The target was a DUF4194 domain-containing protein from Actinomycetes.

Target sequence: MTESTTADVAPDEHGGLWRGDAGELPDRTRRVLLRLVRGPYLSGAREAQLWAVLLTDEAVLRSRLADLFLELVIDRDNEFAFVRNAPSEDAPKAVRSEALTFLDTAMLLVLRQTLLSEEGRGRVIVGQAEVFEQLAVFRTPDRDEKDFASRVNSSWNKMQNKLRVLHAVGDDRAEISPVLRLLVDADQIRAITSEYHRIAREGGGESAAPSTDAEDDTE

Starting minibinder sequence: DEDEEDEAIKQAMRKIFAEKARKRIRRDFPHFSDSRVKRIVRRILRKLFGPDGPNLEKLLLFRAFLLNN

Structure prediction before any mutation:
């Protein structure tokens, strides 16, 4: 429900939502802007009214987010949108990323690989036990299995509650959000492939630097 | 405690990625010497597991490239 307190003062038809309001955007557009900044993402399937305003006001939303050093990412086919810090190394960071452990990162890799391997399926549902089994390869033999299992459970809960890339469907099962497809696209794969070939070419002639082999660290 | 456990997981991931990177480089460049393969793997791992900590985009991109073909 959109409520507008209209002031009949000249040129800013969208200002004056409160006394002293210098804003220029309509109430509904400001709500989309705020939702994007709060994150982690906007889902067209789950938040259809905000999504419709996003599509209508895309240009002005991009402009305002850029004033905050934020880039808007929209996937129209899957109906997801989110913001991320501008790609410039000199720009300050406007949003804090969720702190990820290496286990969190490994879980995201497993979930994304599962999502991509289920080509053509509708909802992709995974059990916590299945994910735990795939992550067990990262447990060293000398570590307590109970401690590892506790860390996996904590990471699973972070995927649901903080990152919202899992949506619970009961019985320790969850739907993998399609938003995970947005993390790697064809342009990024081409960039990685180019970088891999660059590293391979330069590996033998790396900056004509001394080729004195350092002893391998015990890693 | 949690930092020490995460470091152990980091080292396990590093070992696994190193093995897979070595195998991929030997497949793609079968005439590279062992020393050259070692240097390339070390350089890749420093980009992935360096002091900046995990970067989800880097790790997902690298794994997608090395592990999916």
């Amino acid at each position: 429900m959109t409520e507008s307190t209209t002031a009949d003062v000249a040129p800013d038809e969208h200002g004056g939502l409160w006394r002293g309001d210098a804003g220029e955007l309509p109430d509904r557009t400001r709500r989309v802007l705020l939702r994007l900044v709060r994150g982690p993402y906007l889902s067209g399937a789950r938040e259809a009214q905000l999504w419709a305003v996003l599509l209508t006001d895309e240009a002005v939303l991009r402009s305002r987010l850029a004033d905050l050093f934020l880039e808007l990412v929209i996937d129209r086919d899957n109906e997801f949108a989110f913001v991320r810090n501008a790609p410039s190394e000199d720009a300050p960071k406007a949003v804090r990323s969720e702190a990820l452990t290496f286990l969190d990162t490994a879980m995201l890799l497993v979930l994304r690989q599962t999502l991509l391997s289920e080509e053509g399926r509708g909802r992709v549902i995974v059990g916590q036990a299945e994910v735990f089994e795939q992550l067990a390869v990262f447990r060293t033999p000398d570590r307590d299995e109970k401690d590892f299992a506790s860390r996996v459970n904590s990471s699973w809960n972070k995927m649901q509650n903080k990152l919202r890339v899992l949506h619970a469907v009961g019985d320790d099962r969850a739907e993998i959000s399609p938003v995970l497809r947005l993390l790697v696209d064809a342009d990024q794969i081409r960039a990685i492939t180019s970088e891999y070939h660059r590293i391979a070419r330069e590996g033998g002639g790396e900056s004509a630097a001394p080729s004195t082999d350092a002893e391998d660290d015990t890693e | 405690d949690e930092d020490e456990e995460d470091e152990a997981i980091k080292q396990a991931m590093r070992k696994i990625f190193a093995e897979k990177a070595r195998k991929r480089i030997r497949r793609d460049f079968p005439h590279f010497s062992d020393s050259r393969v070692k240097r390339i793997v070390r350089r890749i791992l420093r980009k992935l597991f360096g002091p900046d900590g995990p970067n989800l985009e880097k790790l997902l991109l690298f794994r997608a490239f090395l592990l999916n073909n």

All structures and binding outcomes described here were computed, not measured.

The first mutant combined Glu2Gln, in the binder's helix 1, with Lys47Arg, in helix 2. Versus the starting design, it was predicted to bind about equally well. Neither sequence could be placed reliably on the target, so there were no contacts to interpret, and the starting design was retained.

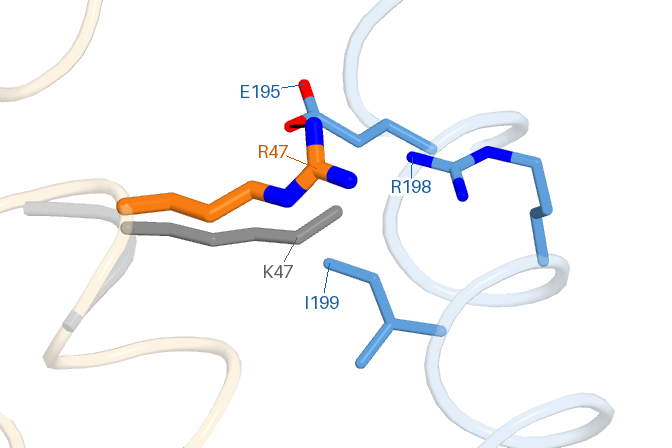
Lys47Arg is shown with the old side chain in gray, the new one in orange, and target residues Glu195, Arg198 and Ile199 in blue. Only one of the repeated predictions is pictured each time, with dashes for its possible hydrogen bonds; the discussion ignores those that don't recur across predictions.

After Phe29Tyr, in the loop following helix 1, predicted binding improved. The binder now took a defined position, with the tyrosine lying against the target's His197 and Ala200 and hydrogen bonding to His197. The added hydroxyl may have helped a poorly anchored binder settle. This mutant became the best design so far.

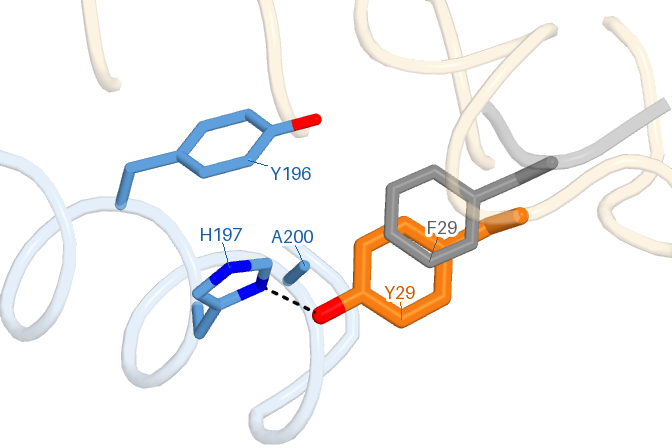
Phe29Tyr is shown with target residues Tyr196, His197 and Ala200.

Per the model, Glu2Lys, Arg22Ile, Phe32Met and Ile44Tyr together lowered affinity sharply, leaving no dependable placement. The binder's Phe32 had rested on target Ala200 and its Ile44 on target Tyr196, so reshaping them may have spoiled the fit. Lys2 also put a positive charge where the binder had grazed the target's Arg151. No single cause could be isolated, and the set was dropped.

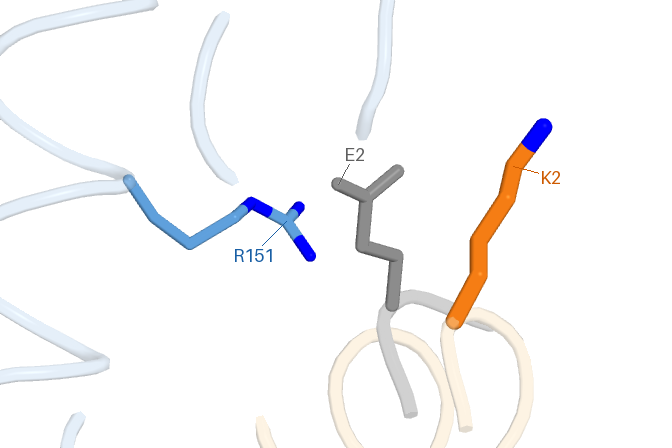
Glu2Lys is shown with target Arg151, the mutant overlaid on the earlier design's pose.

Versus the best design so far, the mutant with Arg24Lys and Phe65Leu was predicted to be the stronger binder. In helix 1, Lys24 stayed against the target's Tyr196, though a backbone hydrogen bond was lost. In helix 3, Leu65 kept contact with target Thr193 and Tyr196 but let go of Ile192. The binder's Leu60 newly reached target Val184, suggesting that helix 3 had seated differently. Both mutations were carried forward.

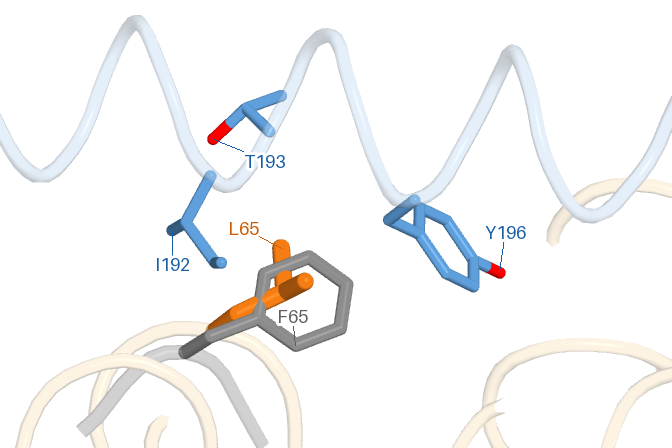
Phe65Leu is shown with target residues Ile192, Thr193 and Tyr196.

After Ile16Tyr, Arg36Ser, Ile44Arg and Leu61Val, computed binding fell steeply and the binder's position became uncertain. Ile16 had touched the target's Phe138, Ile44 its Tyr196, and Leu61 its Val184, Gln188 and Ile192, while Arg36 had hydrogen bonded to the target backbone at Ala200 and Arg201. Serine lacks arginine's reach, and a charge at position 44 plausibly suited a nonpolar contact poorly. None was kept.

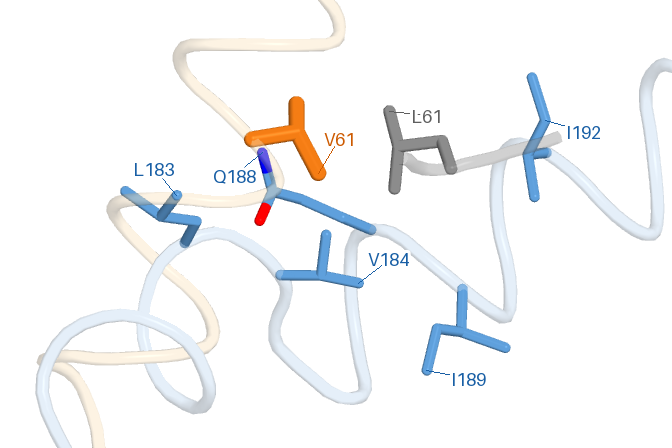
Leu61Val is overlaid on the earlier design's pose, with target residues Leu183, Val184, Gln188, Ile189 and Ile192.

In the model, Glu2Asp, Ile9Val, Ala12Lys and Leu61Ala jointly boosted affinity. On helix 1, Val9 retained the target's Phe102 and Leu103 and added Phe138, while Lys12 extended beyond target Phe138 to Val137, presumably using its hydrocarbon stem. There were losses too: Asp2 only brushed target Arg151, Ala61 kept only target Ile192, and the binder's Met13 left Phe138. Broader packing at positions 9 and 12 may have outweighed these, and all four mutations were adopted.

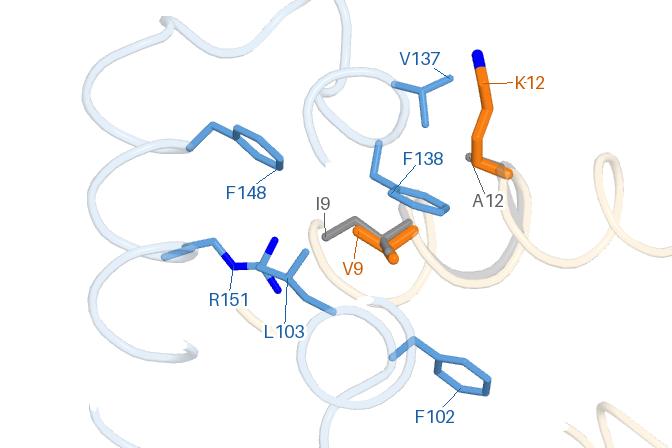
Ile9Val and Ala12Lys are shown with target residues Phe102, Leu103, Val137, Phe138, Phe148 and Arg151.

A mutant carrying Asp2Phe, Tyr29Ser, Arg43Gln and Gly53Asp was predicted to be a far weaker binder than the best design so far. It could not be positioned reliably and was discarded. Ser29 lacked the ring that had covered the target's His197 and Ala200, and neutral Gln43 could not reproduce the salt bridge from helix 2 to target Glu202. Positions 2 and 53 had made only glancing contacts, but could also have contributed.

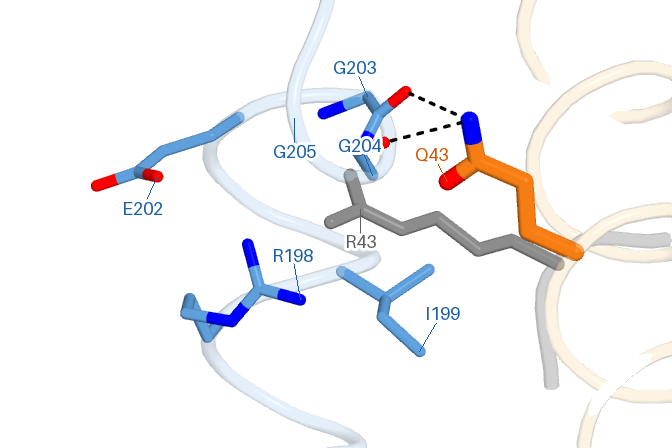
Arg43Gln is shown with target residues Arg198, Ile199, Glu202 and Gly203 to Gly205.

With Lys12Gln, Lys24Thr, Pro54Tyr and Asn69Trp, modelled binding was greatly reduced. Gln12 lost the target's Val137, and the short Thr24 scarcely reached its Tyr196. Tyr54, in the loop before helix 3, kept target Phe102 and Thr105 and gained a hydrogen bond to the latter, while Trp69 found no lasting partner. Thinner packing or the loss of proline's rigidity may have cost more than that bond returned. The set was rejected.

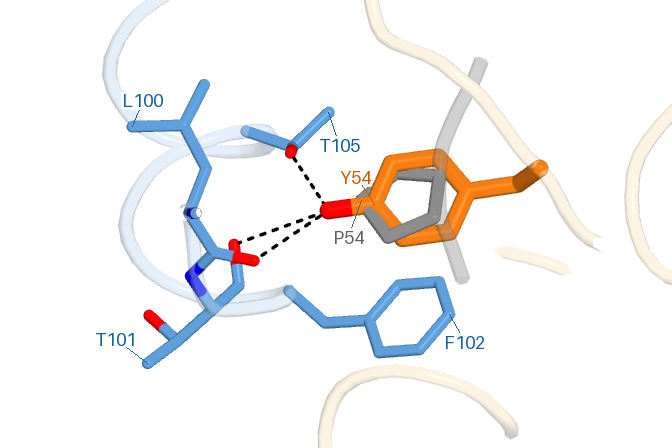
Pro54Tyr is shown with target residues Leu100, Thr101, Phe102 and Thr105.

According to the model, Gly50Pro and Glu57Arg lowered affinity severely. Glu57, on helix 3, had skimmed the target's Leu183, Val184 and Gln188, whereas Arg57 lay on its Leu100 and the whole binder shifted. New hydrogen bonds formed, but the binder's Ile16 and Phe17 came away from target Phe138 and Leu109. Position 50 made no steady contact, though proline may have distorted its loop. Neither mutation was kept.

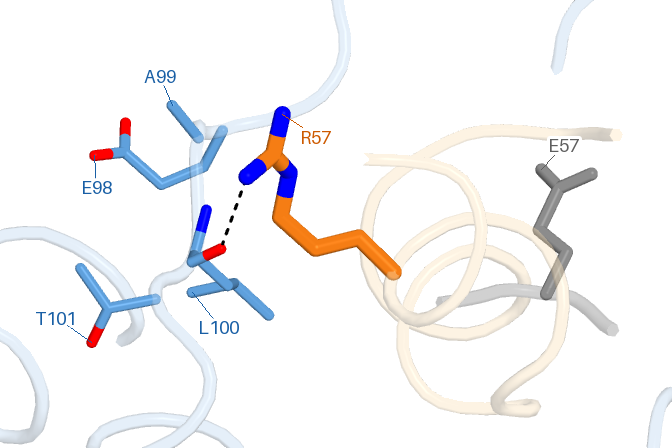
Glu57Arg is shown with target residues Glu98, Ala99, Leu100 and Thr101, the old binder overlaid on the new pose.

Versus the best design so far, the Lys38Arg and Gly53Lys mutant was expected to bind about as well. Position 38, on helix 2, stayed clear of the target, and loop position 53 still only brushed target Phe102. Such peripheral sites apparently had room for these side chains, and the design was left unchanged.

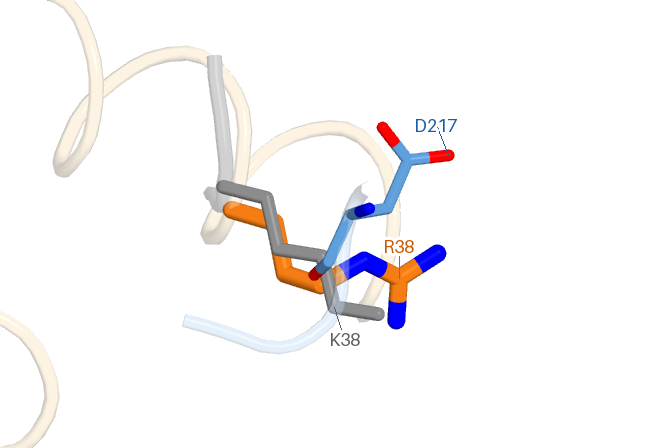
Lys38Arg is shown with target Asp217.

After Ile16Leu and Lys58Leu, predicted binding was reduced. Leu16 met the target's Phe138 as isoleucine had, and position 58, on helix 3, remained outside the interface. Elsewhere, the binder's Ala64 lost target Ile189 and its Lys12 gained a hydrogen bond to the backbone of target Val137. These contacts did not clearly explain the decline, and the pair was dropped.

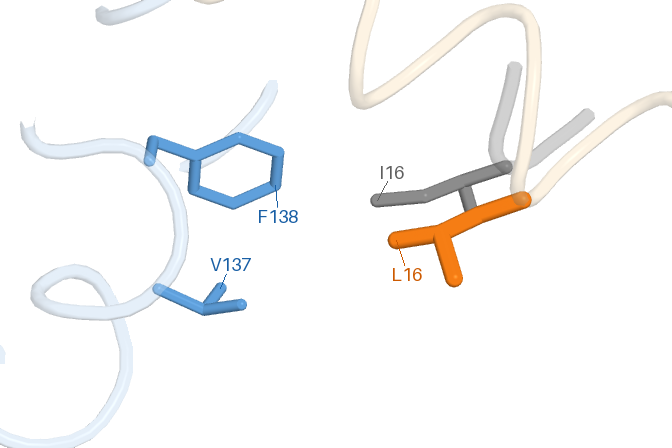
Ile16Leu is shown with target residues Val137 and Phe138.

Per the model, Phe32Trp alone lowered affinity. The tryptophan still rested on the target's Ala200, but nearby binder residues lost ground: Tyr29 stopped packing against target His197, and Arg36 lost its hydrogen bond to the Ala200 backbone and its contact with target Gly203. The larger ring probably crowded the loop, and phenylalanine was retained.

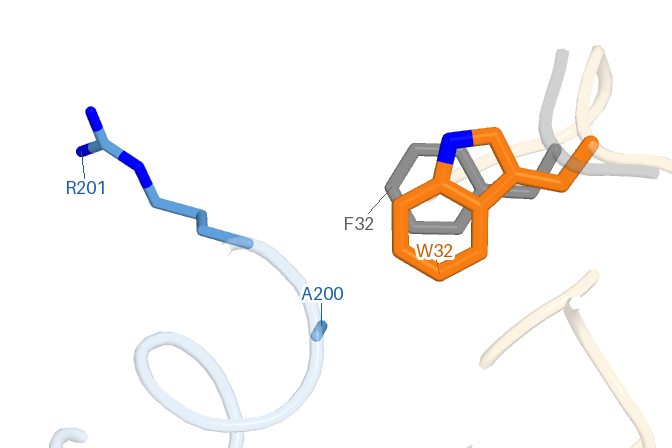
Phe32Trp is shown with target residues Ala200 and Arg201.

The mutant with Val9Lys and Asp28Lys was computed to be much weaker than the best design so far, and had no settled position. Val9 had nestled among the target's Phe102, Leu103 and Phe138, a nonpolar setting in which a charge is costly to bury. Asp28, at the end of helix 1, had hydrogen bonded to target Tyr196, and a lysine side chain cannot stand in as an acceptor. Either change could have been responsible, and both were discarded.

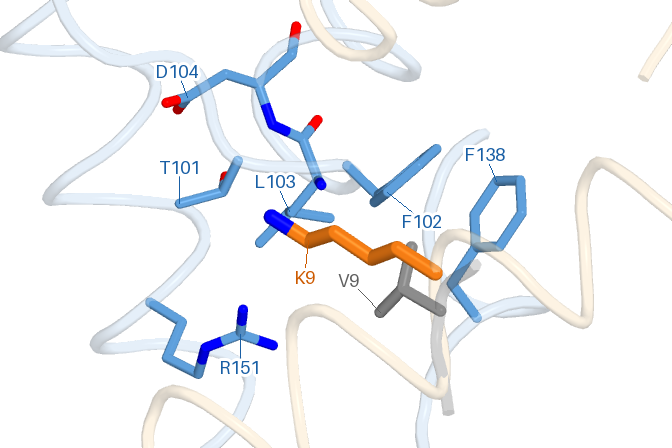
Val9Lys is overlaid on the earlier design's pose, with target residues including Phe102, Leu103 and Phe138.

Following Leu56Val and Arg63Tyr, both in helix 3, modelled binding improved. Val56 kept the target's Leu100 but gave up Leu108. Tyr63 packed against target Leu109, which arginine had only grazed, and an aromatic ring plausibly suited that leucine better. Among other rearrangements, the binder's Met13 regained target Phe138, its Leu59 replaced Pro54 against target Thr105, and its Leu60 left target Arg112. Both mutations were carried forward.

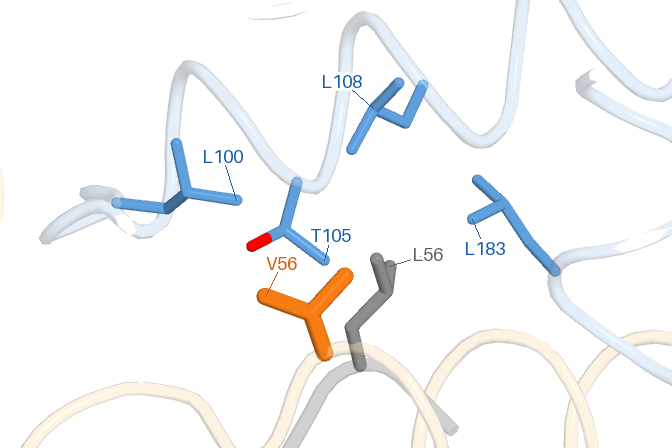
Leu56Val is shown with target residues Leu100, Thr105, Leu108 and Leu183.

In the model, the reversion Tyr29Phe left affinity about the same. Phe29 lost the contact and hydrogen bond with the target's His197, but lay against its Tyr196 and Ala200. The hydroxyl that had helped the starting design thus seemed dispensable, perhaps because other contacts now held the binder in place. Tyr29 stayed.

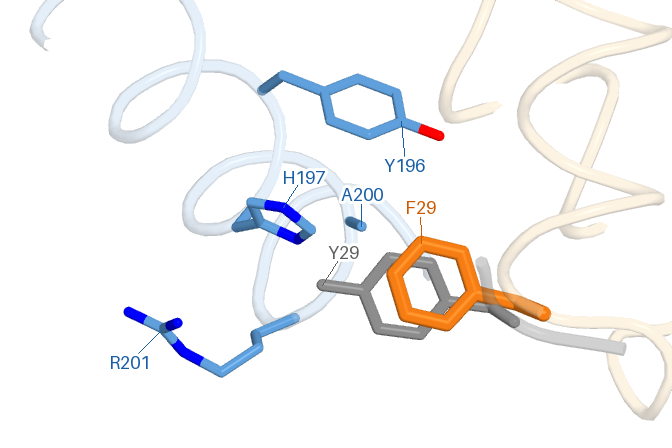
Tyr29Phe is shown with target residues Tyr196, His197, Ala200 and Arg201.

After Lys12Ala, Lys38Arg, Ile40Val and Arg43Ala, predicted binding was essentially unchanged. Ala12 still touched the target's Phe138, and Arg38 had no steady partner. On helix 2, Val40 added target Ile199 and Gly203 to its Ala200 contact, while Ala43 traded target Ile199 and the Glu202 salt bridge for Gly204. Relief of repulsion from the target's Arg198, or the new packing, may have offset that loss. The mutations were not adopted.

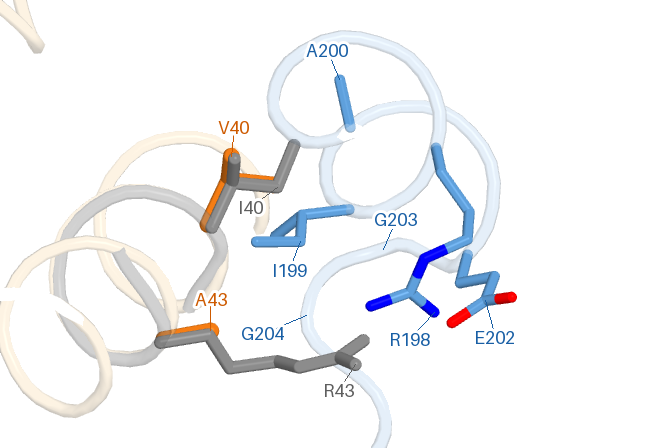
Ile40Val and Arg43Ala are shown with target residues Arg198, Ile199, Ala200, Glu202, Gly203 and Gly204.

Versus the best design so far, the Asp28Met and Val56Phe mutant was predicted to bind far more weakly. Met28 stayed against the target's Tyr196 but lost the hydrogen bond. Phe56 spread from target Leu100 to Thr105, Leu108 and Leu183, yet the binder's Tyr29, Phe32 and Arg36 lost contacts at target His197 and Ala200. The missing bond or the added bulk may have loosened that end of the interface, and neither mutation was kept.

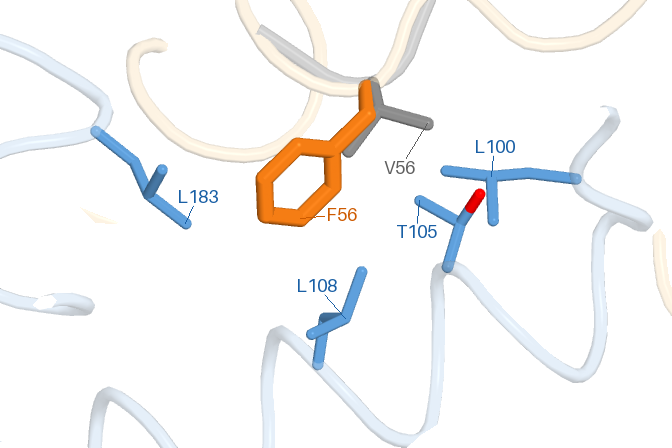
Val56Phe is shown with target residues Leu100, Thr105, Leu108 and Leu183.

The best design overall carried Glu2Asp, Ile9Val, Ala12Lys, Arg24Lys, Phe29Tyr, Leu56Val, Leu61Ala, Arg63Tyr and Phe65Leu. It was predicted to bind far better than the starting design, through a confidently modelled interface.

Final sequence: DDDEEDEAVKQKMRKIFAEKARKKIRRDYPHFSDSRVKRIVRRILRKLFGPDGPNVEKLLAFYALLLNN

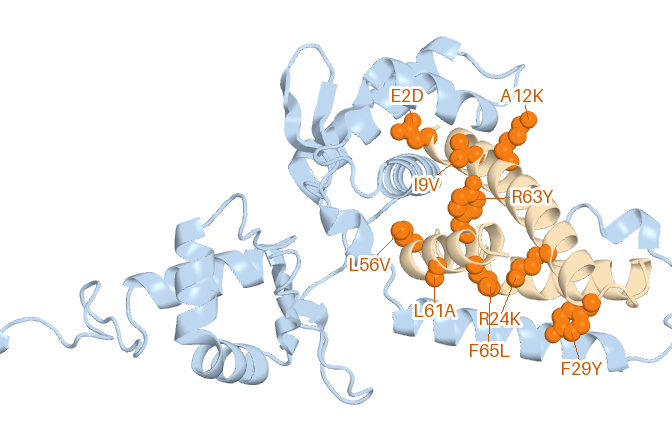
The whole final complex is shown with the target in pale blue, the binder in pale orange, and side chains that differ from the start as orange spheres.

The predictions favored nonpolar packing across two regions of the target. In the first, the binder's Val9, Met13, Ile16 and Phe17 covered target Phe102, Leu103, Leu109 and Phe138, while its Val56, Leu60 and Tyr63 met target Leu100, Leu108, Leu109 and Val184. In the second, the binder's Ile44, Phe62 and Leu65 gathered around target Tyr196, with a hydrogen-bonding aspartate at position 28. Nearby, target Ala200 was suited by tyrosine or, in the developed interface, phenylalanine at binder position 29, and by phenylalanine at 32. Salt bridges to the target's Arg143, Arg151, Glu195 and Glu202 lined the edges, although the last could be traded away.

Compact side chains at binder positions 9, 56, 61 and 65 all belonged to favored mutants, so more bulk was no guarantee of better predicted binding. The predictions argued directly against tryptophan at 32. Less certainly, because the mutations came in groups, they argued against a positive charge at 9 or 44, replacing Ile16 or Asp28, a large ring at 44 or 56, and adding or removing proline in the loop before helix 3.